The target is tRNA(Ile)-lysidine synthase from Elusimicrobiota, an enzyme that modifies the anticodon of an isoleucine tRNA. The site is an exposed β-strand flanked by helices rich in charged residues, and the binder is a 72-residue minibinder. All structures and outcomes described here are computed predictions, untested by experiment.

Target sequence: MDKKSFFSQIWAKLLISNKDFFKRGDKVLVGVSGGADSVCLLHFLTQLAQKKRFRVYACHINHSLRENAKKDELFTKKLCEQLGVELFVITKDVKNIALKNKLSIEHAARKARYSAFESAAKKINAGYLALAHHLDDNVETFFLNILRGTKAKGLTGIPRVRPLNKNTVIIRPLLNIRRQDVINYVKFNKLKFITDETNSDEKYTRNWVRNKLLPMVEKKQPQIREHILLISKDLEKECRK

Starting binder: MKRYSLTLNIRDADGDPTEVTAYLVIRDPRVSPRRALLRVARLWAGEIERRAAEGDEGAEEQLARVRAALRQ

The binder's second strand pairs with the target strand, with binder Glu19, Thr21 and Tyr23 making backbone hydrogen bonds to target Thr91, Val89 and Leu87, respectively. Each trial is compared with the parent sequence, meaning the best design up to that point.

## Trial 1: Position 18

The change p.Thr18Trp leaves computed binding about the same. On the binder's second strand, threonine packs against target Lys92 and hydrogen-bonds to it. Tryptophan gives up that bond but also reaches target Ile90, Ala116 and Ser119, so wider packing may simply offset the lost polar contact. Thr18 stays.

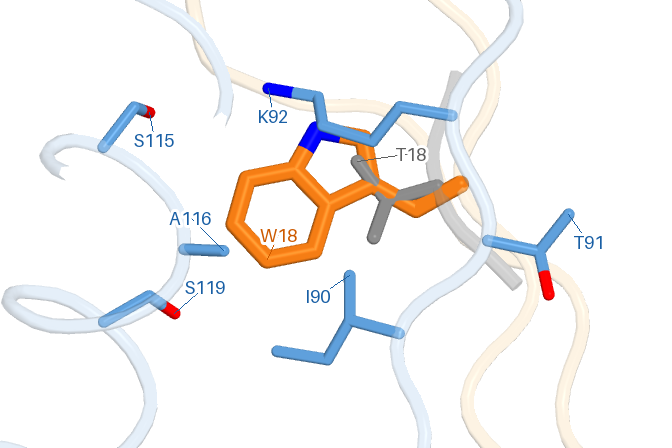
The change p.Thr18Trp near target Ile90, Lys92, Ala116 and Ser119, with the old side chain gray, the new one orange and target residues blue. Only one of the repeated predictions is pictured each time, with dashes for its possible hydrogen bonds; the discussion ignores those that don't recur across predictions.

## Trial 2: Positions 27 and 39

Together, p.Arg27Asn and p.Arg39Met are predicted to impair binding. In the parent sequence, loop residue Arg27 hydrogen-bonds to the backbone of target Glu81 and Gln82, while Arg39 in the first helix forms a salt bridge with target Glu86. The variant cannot be placed reliably, so loss of these interactions is only a likely explanation. Both arginines stay.

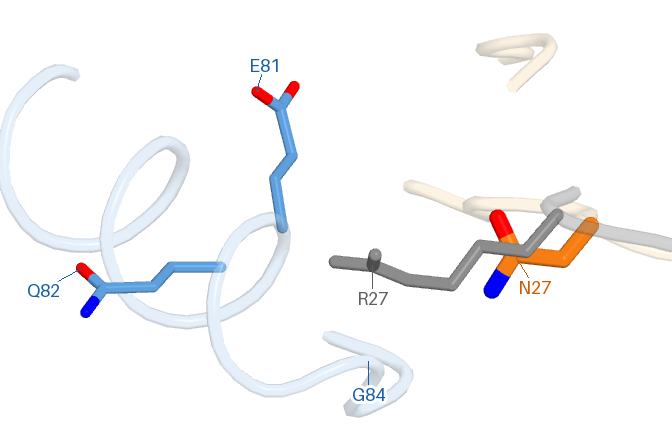
The change p.Arg27Asn beside target Glu81, Gln82 and Gly84.

## Trial 3: Position 19

With p.Glu19Gln, the design ranks higher and becomes the parent sequence. Either residue makes the backbone hydrogen bond to target Thr91, and binder Thr18 loses its hydrogen bond to target Lys92, so the contacts do not explain the gain. Removing a negative charge from the pairing strand may help.

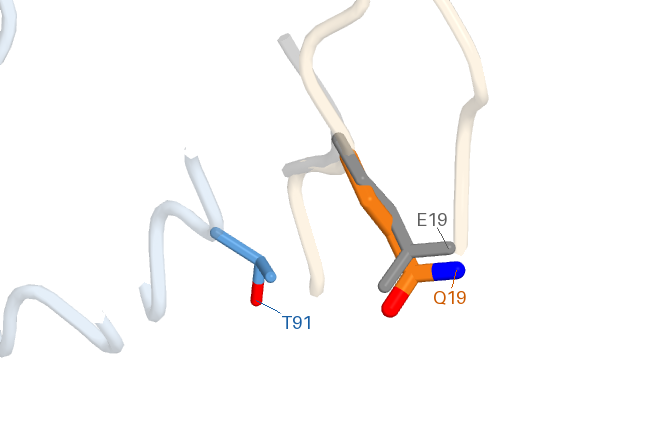
The change p.Glu19Gln opposite target Thr91.

## Trial 4: Positions 23 and 24

The pair p.Tyr23Glu and p.Leu24Lys is predicted to destabilize the complex severely. Besides pairing through its backbone, binder Tyr23 hydrogen-bonds to target Glu73 and lies against Lys77, Leu87 and Val89. Binder Leu24 rests on target Glu86. Flexible, charged side chains probably replace this packing poorly, although the variant has no dependable modelled position and neither change is tested alone. Both are discarded.

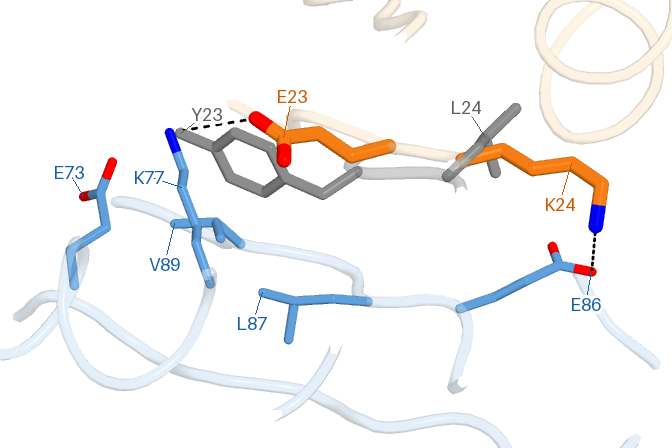
The changes p.Tyr23Glu and p.Leu24Lys with target Glu73, Lys77, Glu86, Leu87 and Val89.

## Trial 5: Position 36

Computed binding goes up with p.Ala36Glu, which is carried forward. Alanine, in the binder's first helix, has no persistent target contact. Glutamate sits near the like charge of target Glu86, which would ordinarily be unfavorable and does not account for the result. One possibility is that it supports binder Arg39, a helical turn away.

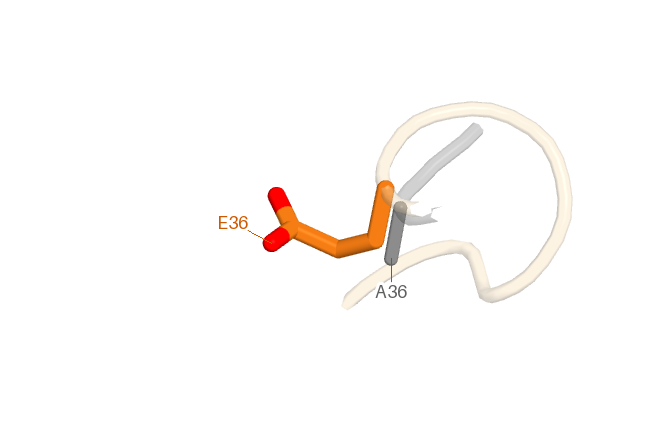
The change p.Ala36Glu, with no target residue near enough to draw.

## Trial 6: Position 68

The ranking is essentially unchanged by p.Ala68Arg. Neither side chain makes a lasting target contact from this position in the binder's second helix, so the added charge apparently finds no partner there. The parent sequence keeps Ala68.

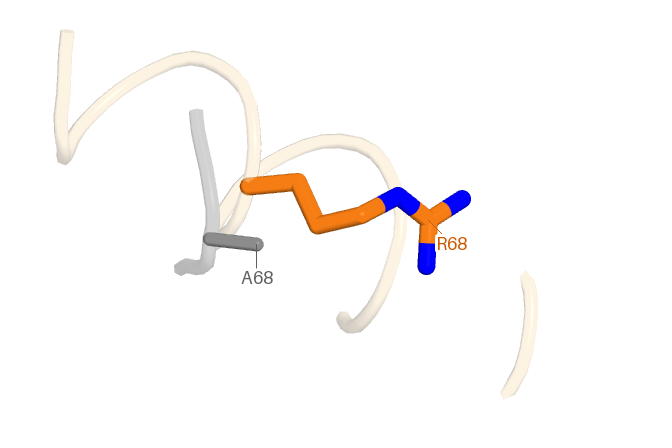
The change p.Ala68Arg, with no target residue in drawing range.

## Trial 7: Position 22

A binder carrying p.Ala22Phe is predicted to bind far worse. Alanine on the pairing strand sets its methyl group against target Phe88, whereas phenylalanine touches both Phe88 and Glu86. Elsewhere, binder Glu47 loses a salt bridge to target Lys123, and binder Arg39 approaches the like charge of target Arg55. The ring probably crowds the interface and displaces the first helix. Ala22 is retained.

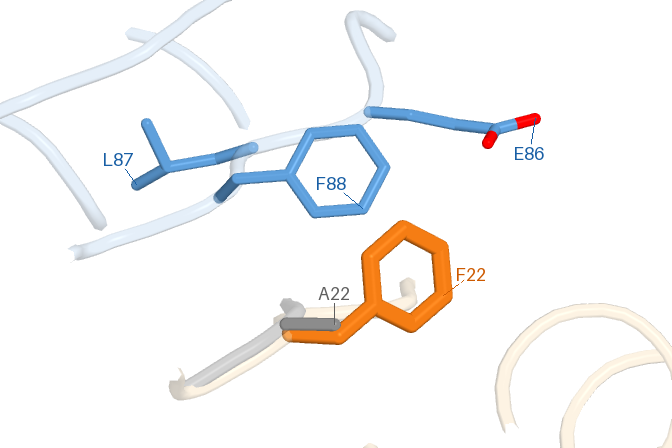
The change p.Ala22Phe against target Glu86, Leu87 and Phe88.

## Trial 8: Position 50

The change p.Arg50Ala is predicted to stabilize the complex and joins the parent sequence. Neither residue steadily contacts the target from the first helix, but binder Trp44 gains packing against target Ser119. Alanine favors helices, and it may act indirectly by letting this one settle against the target.

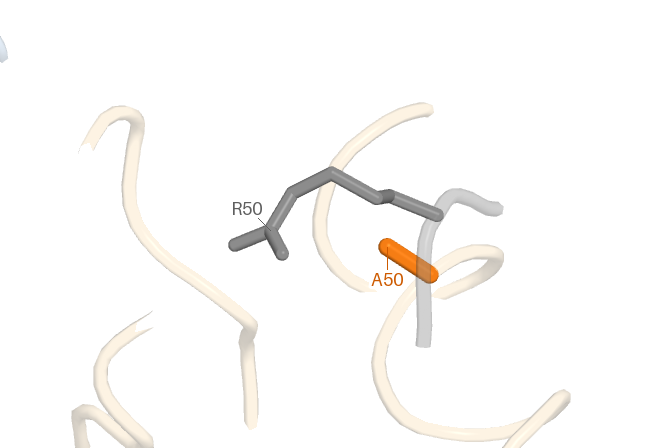
The change p.Arg50Ala, with no target residue close enough to show.

## Trial 9: Positions 12 and 19

Combining p.Asp12Lys with p.Gln19Leu sends computed binding sharply down. Asp12, on the binder's first strand, forms a salt bridge with target Lys92, and lysine puts a like charge there instead. Leu19 preserves the backbone bond to target Thr91, while binder Trp44 loses its contact with target Ser119. Charge reversal is the more evident suspect, but the two effects cannot be separated. Neither change is kept.

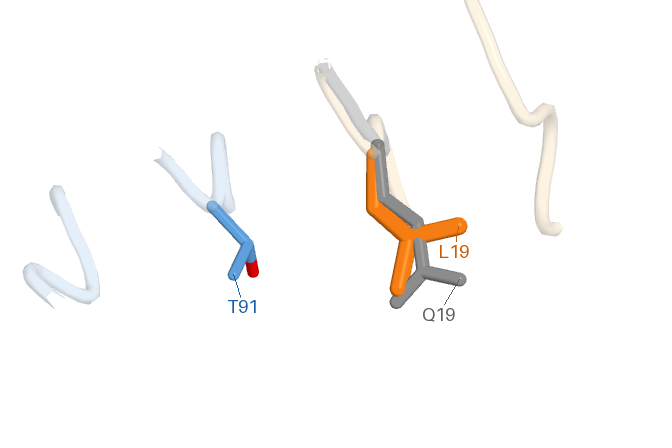
The change p.Gln19Leu opposite target Thr91.

## Trial 10: Position 15

With p.Gly15Leu, the design ranks far lower. Glycine, at the start of the binder's second strand, only grazes target Lys100, and the variant yields no trustworthy arrangement of the complex. Glycine permits backbone angles that are difficult for leucine, so it may be needed for the turn into this strand. Gly15 remains.

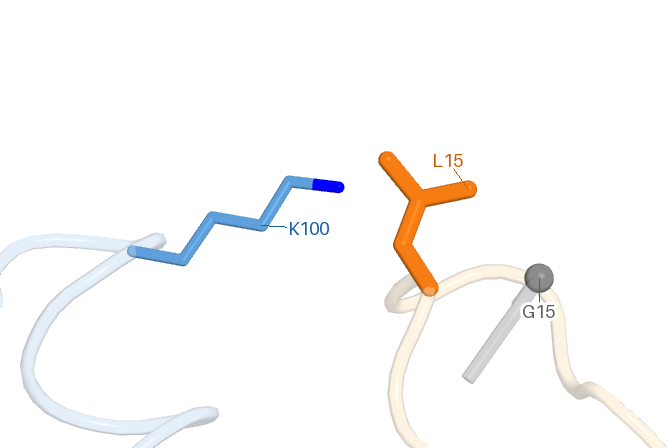
The change p.Gly15Leu near target Lys100.

## Trial 11: Positions 46 and 62

The changes p.Gly46Pro and p.Gln62Thr together are predicted to improve binding, and both are adopted. They lie in the binder's first and second helices, respectively, without stable target contacts before or after. Binder Arg27 loses its hydrogen bond to the backbone of target Gln82, which hardly explains a gain. An adjustment of the fold is plausible, since proline restricts the backbone, but neither change can be credited alone.

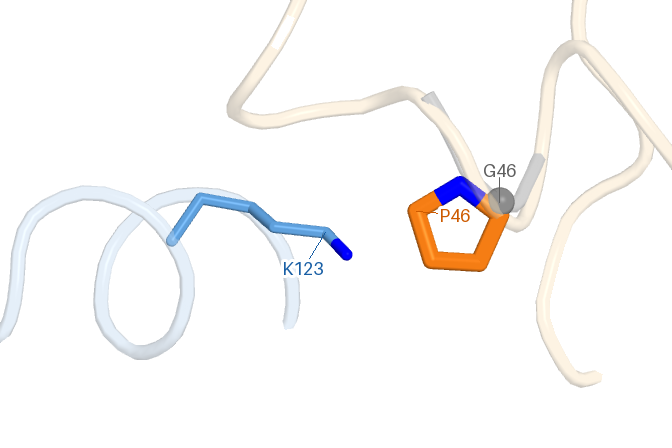
The change p.Gly46Pro with target Lys123.

## Trial 12: Position 72

Computed binding holds roughly level with p.Gln72Arg. This is the binder's C-terminal residue, and neither glutamine nor arginine engages the target consistently. The parent sequence is unchanged.

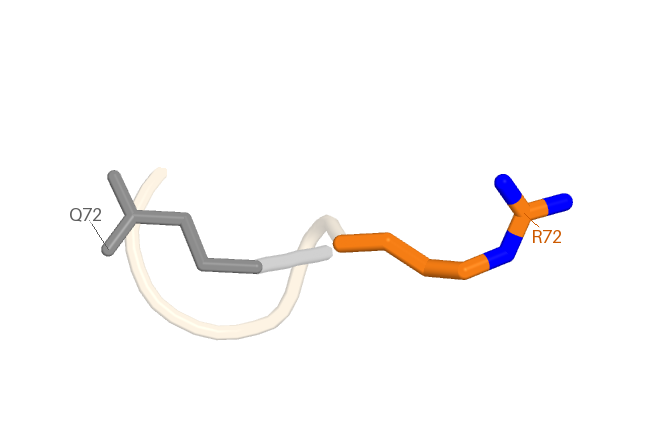
The change p.Gln72Arg, with no target residue near enough to appear.

## Trial 13: Positions 18 and 22

The variant with p.Thr18Glu and p.Ala22Lys is predicted to bind much worse. Where threonine only packs against target Lys92, glutamate adds a salt bridge to it, packing with Ile90 and a hydrogen bond to Ser119. Binder Lys22 still touches target Phe88 and forms a salt bridge with Glu86.

Other contacts shift as well. Binder Asp14 exchanges target Ser115 for Lys111, and binder Val20 gains packing, but binder Leu24 leaves target Glu86 and binder Leu43 loses its backbone hydrogen bond to target Lys123. Crowding at position 22 would fit the phenylalanine result, although this pair does not isolate it. New salt bridges evidently do not guarantee a higher rank, and both changes are dropped.

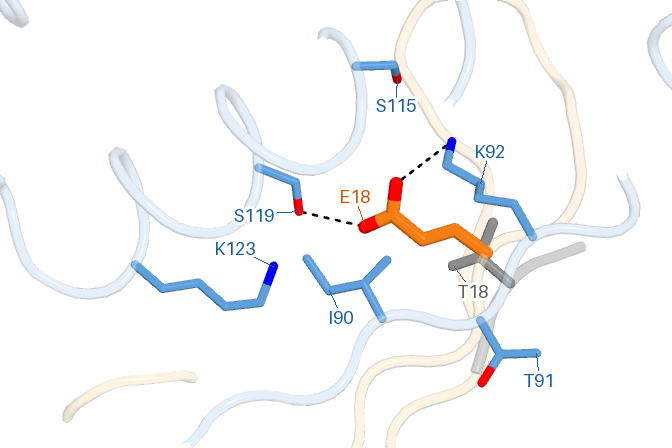
The change p.Thr18Glu among target Ile90, Lys92, Ser115, Ser119 and Lys123.

## Trial 14: Position 19

The reversion p.Gln19Glu ranks lower, so Gln19 stays. The backbone bond to target Thr91 persists, while binder Asp14 loses its hydrogen bond to target Ser115. The result agrees with trial 3 and suggests that a neutral amide suits this position better than a carboxylate.

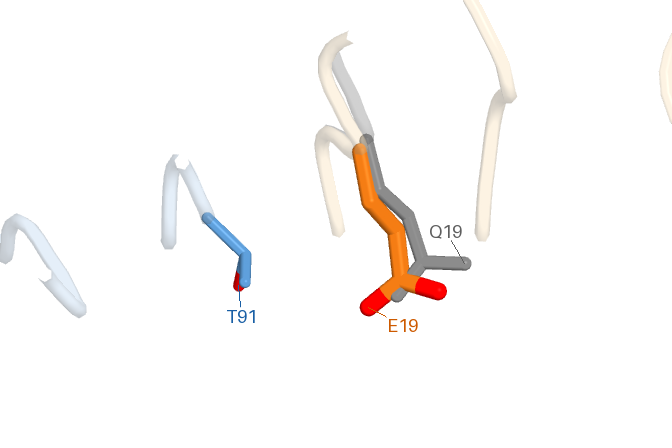
The change p.Gln19Glu opposite target Thr91.

## Trial 15: Position 39

On its own, p.Arg39Met is predicted to destabilize the complex. Uncharged methionine loses the salt bridge to target Glu86 and makes no steady contact in its place. Binder Val25 also loses its packing with target Glu81, and binder Glu36 no longer lies near target Glu86. The salt bridge probably helps hold the first helix in position, consistent with trial 2. Arg39 is retained.

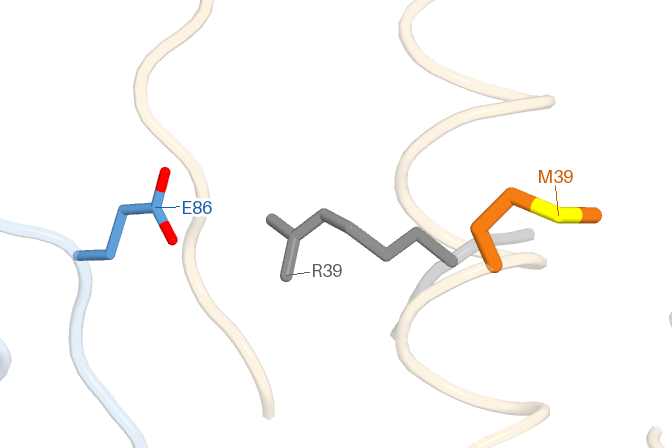
The change p.Arg39Met beside target Glu86.

## The resulting design

The best design carries p.Glu19Gln, p.Ala36Glu, p.Gly46Pro, p.Arg50Ala and p.Gln62Thr. It ranks far higher than the starting binder, and its interface is predicted with confidence.

Final binder: MKRYSLTLNIRDADGDPTQVTAYLVIRDPRVSPRRELLRVARLWAPEIEARAAEGDEGAEETLARVRAALRQ

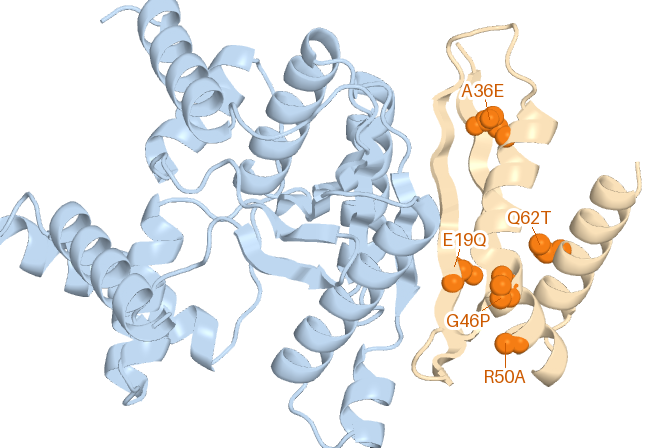
The whole final complex, with the target pale blue, the binder pale orange and side chains that differ from the start as orange spheres.

## What the target wants

The predictions favor a binder strand paired through positions 19, 21 and 23 with target Thr91, Val89 and Leu87. Along it, they prefer glutamine to glutamate at 19 and a small alanine at 22, facing target Phe88. Tyr23 and Leu24 supply aromatic and aliphatic packing, while position 18 accepts threonine or tryptophan.

Around this strand, the favored design matches charges: binder Arg3 and Arg39 meet target Glu81 and Glu86, and binder Asp12, Asp16 and Glu47 meet target Lys92, Lys100 and Lys123. Binder Leu43 and Trp44 add hydrophobic packing on the helix bearing Lys123. Glu36, Ala50 and the Pro46–Thr62 pair are also favored in the binder, apparently for indirect reasons.

The predictions argue against bulk at binder position 22, leucine in place of Gly15 and loss of the charge at 39. With less certainty, because the evidence comes from paired changes, they also disfavor a positive charge at 12 and charged replacements at 23 and 24.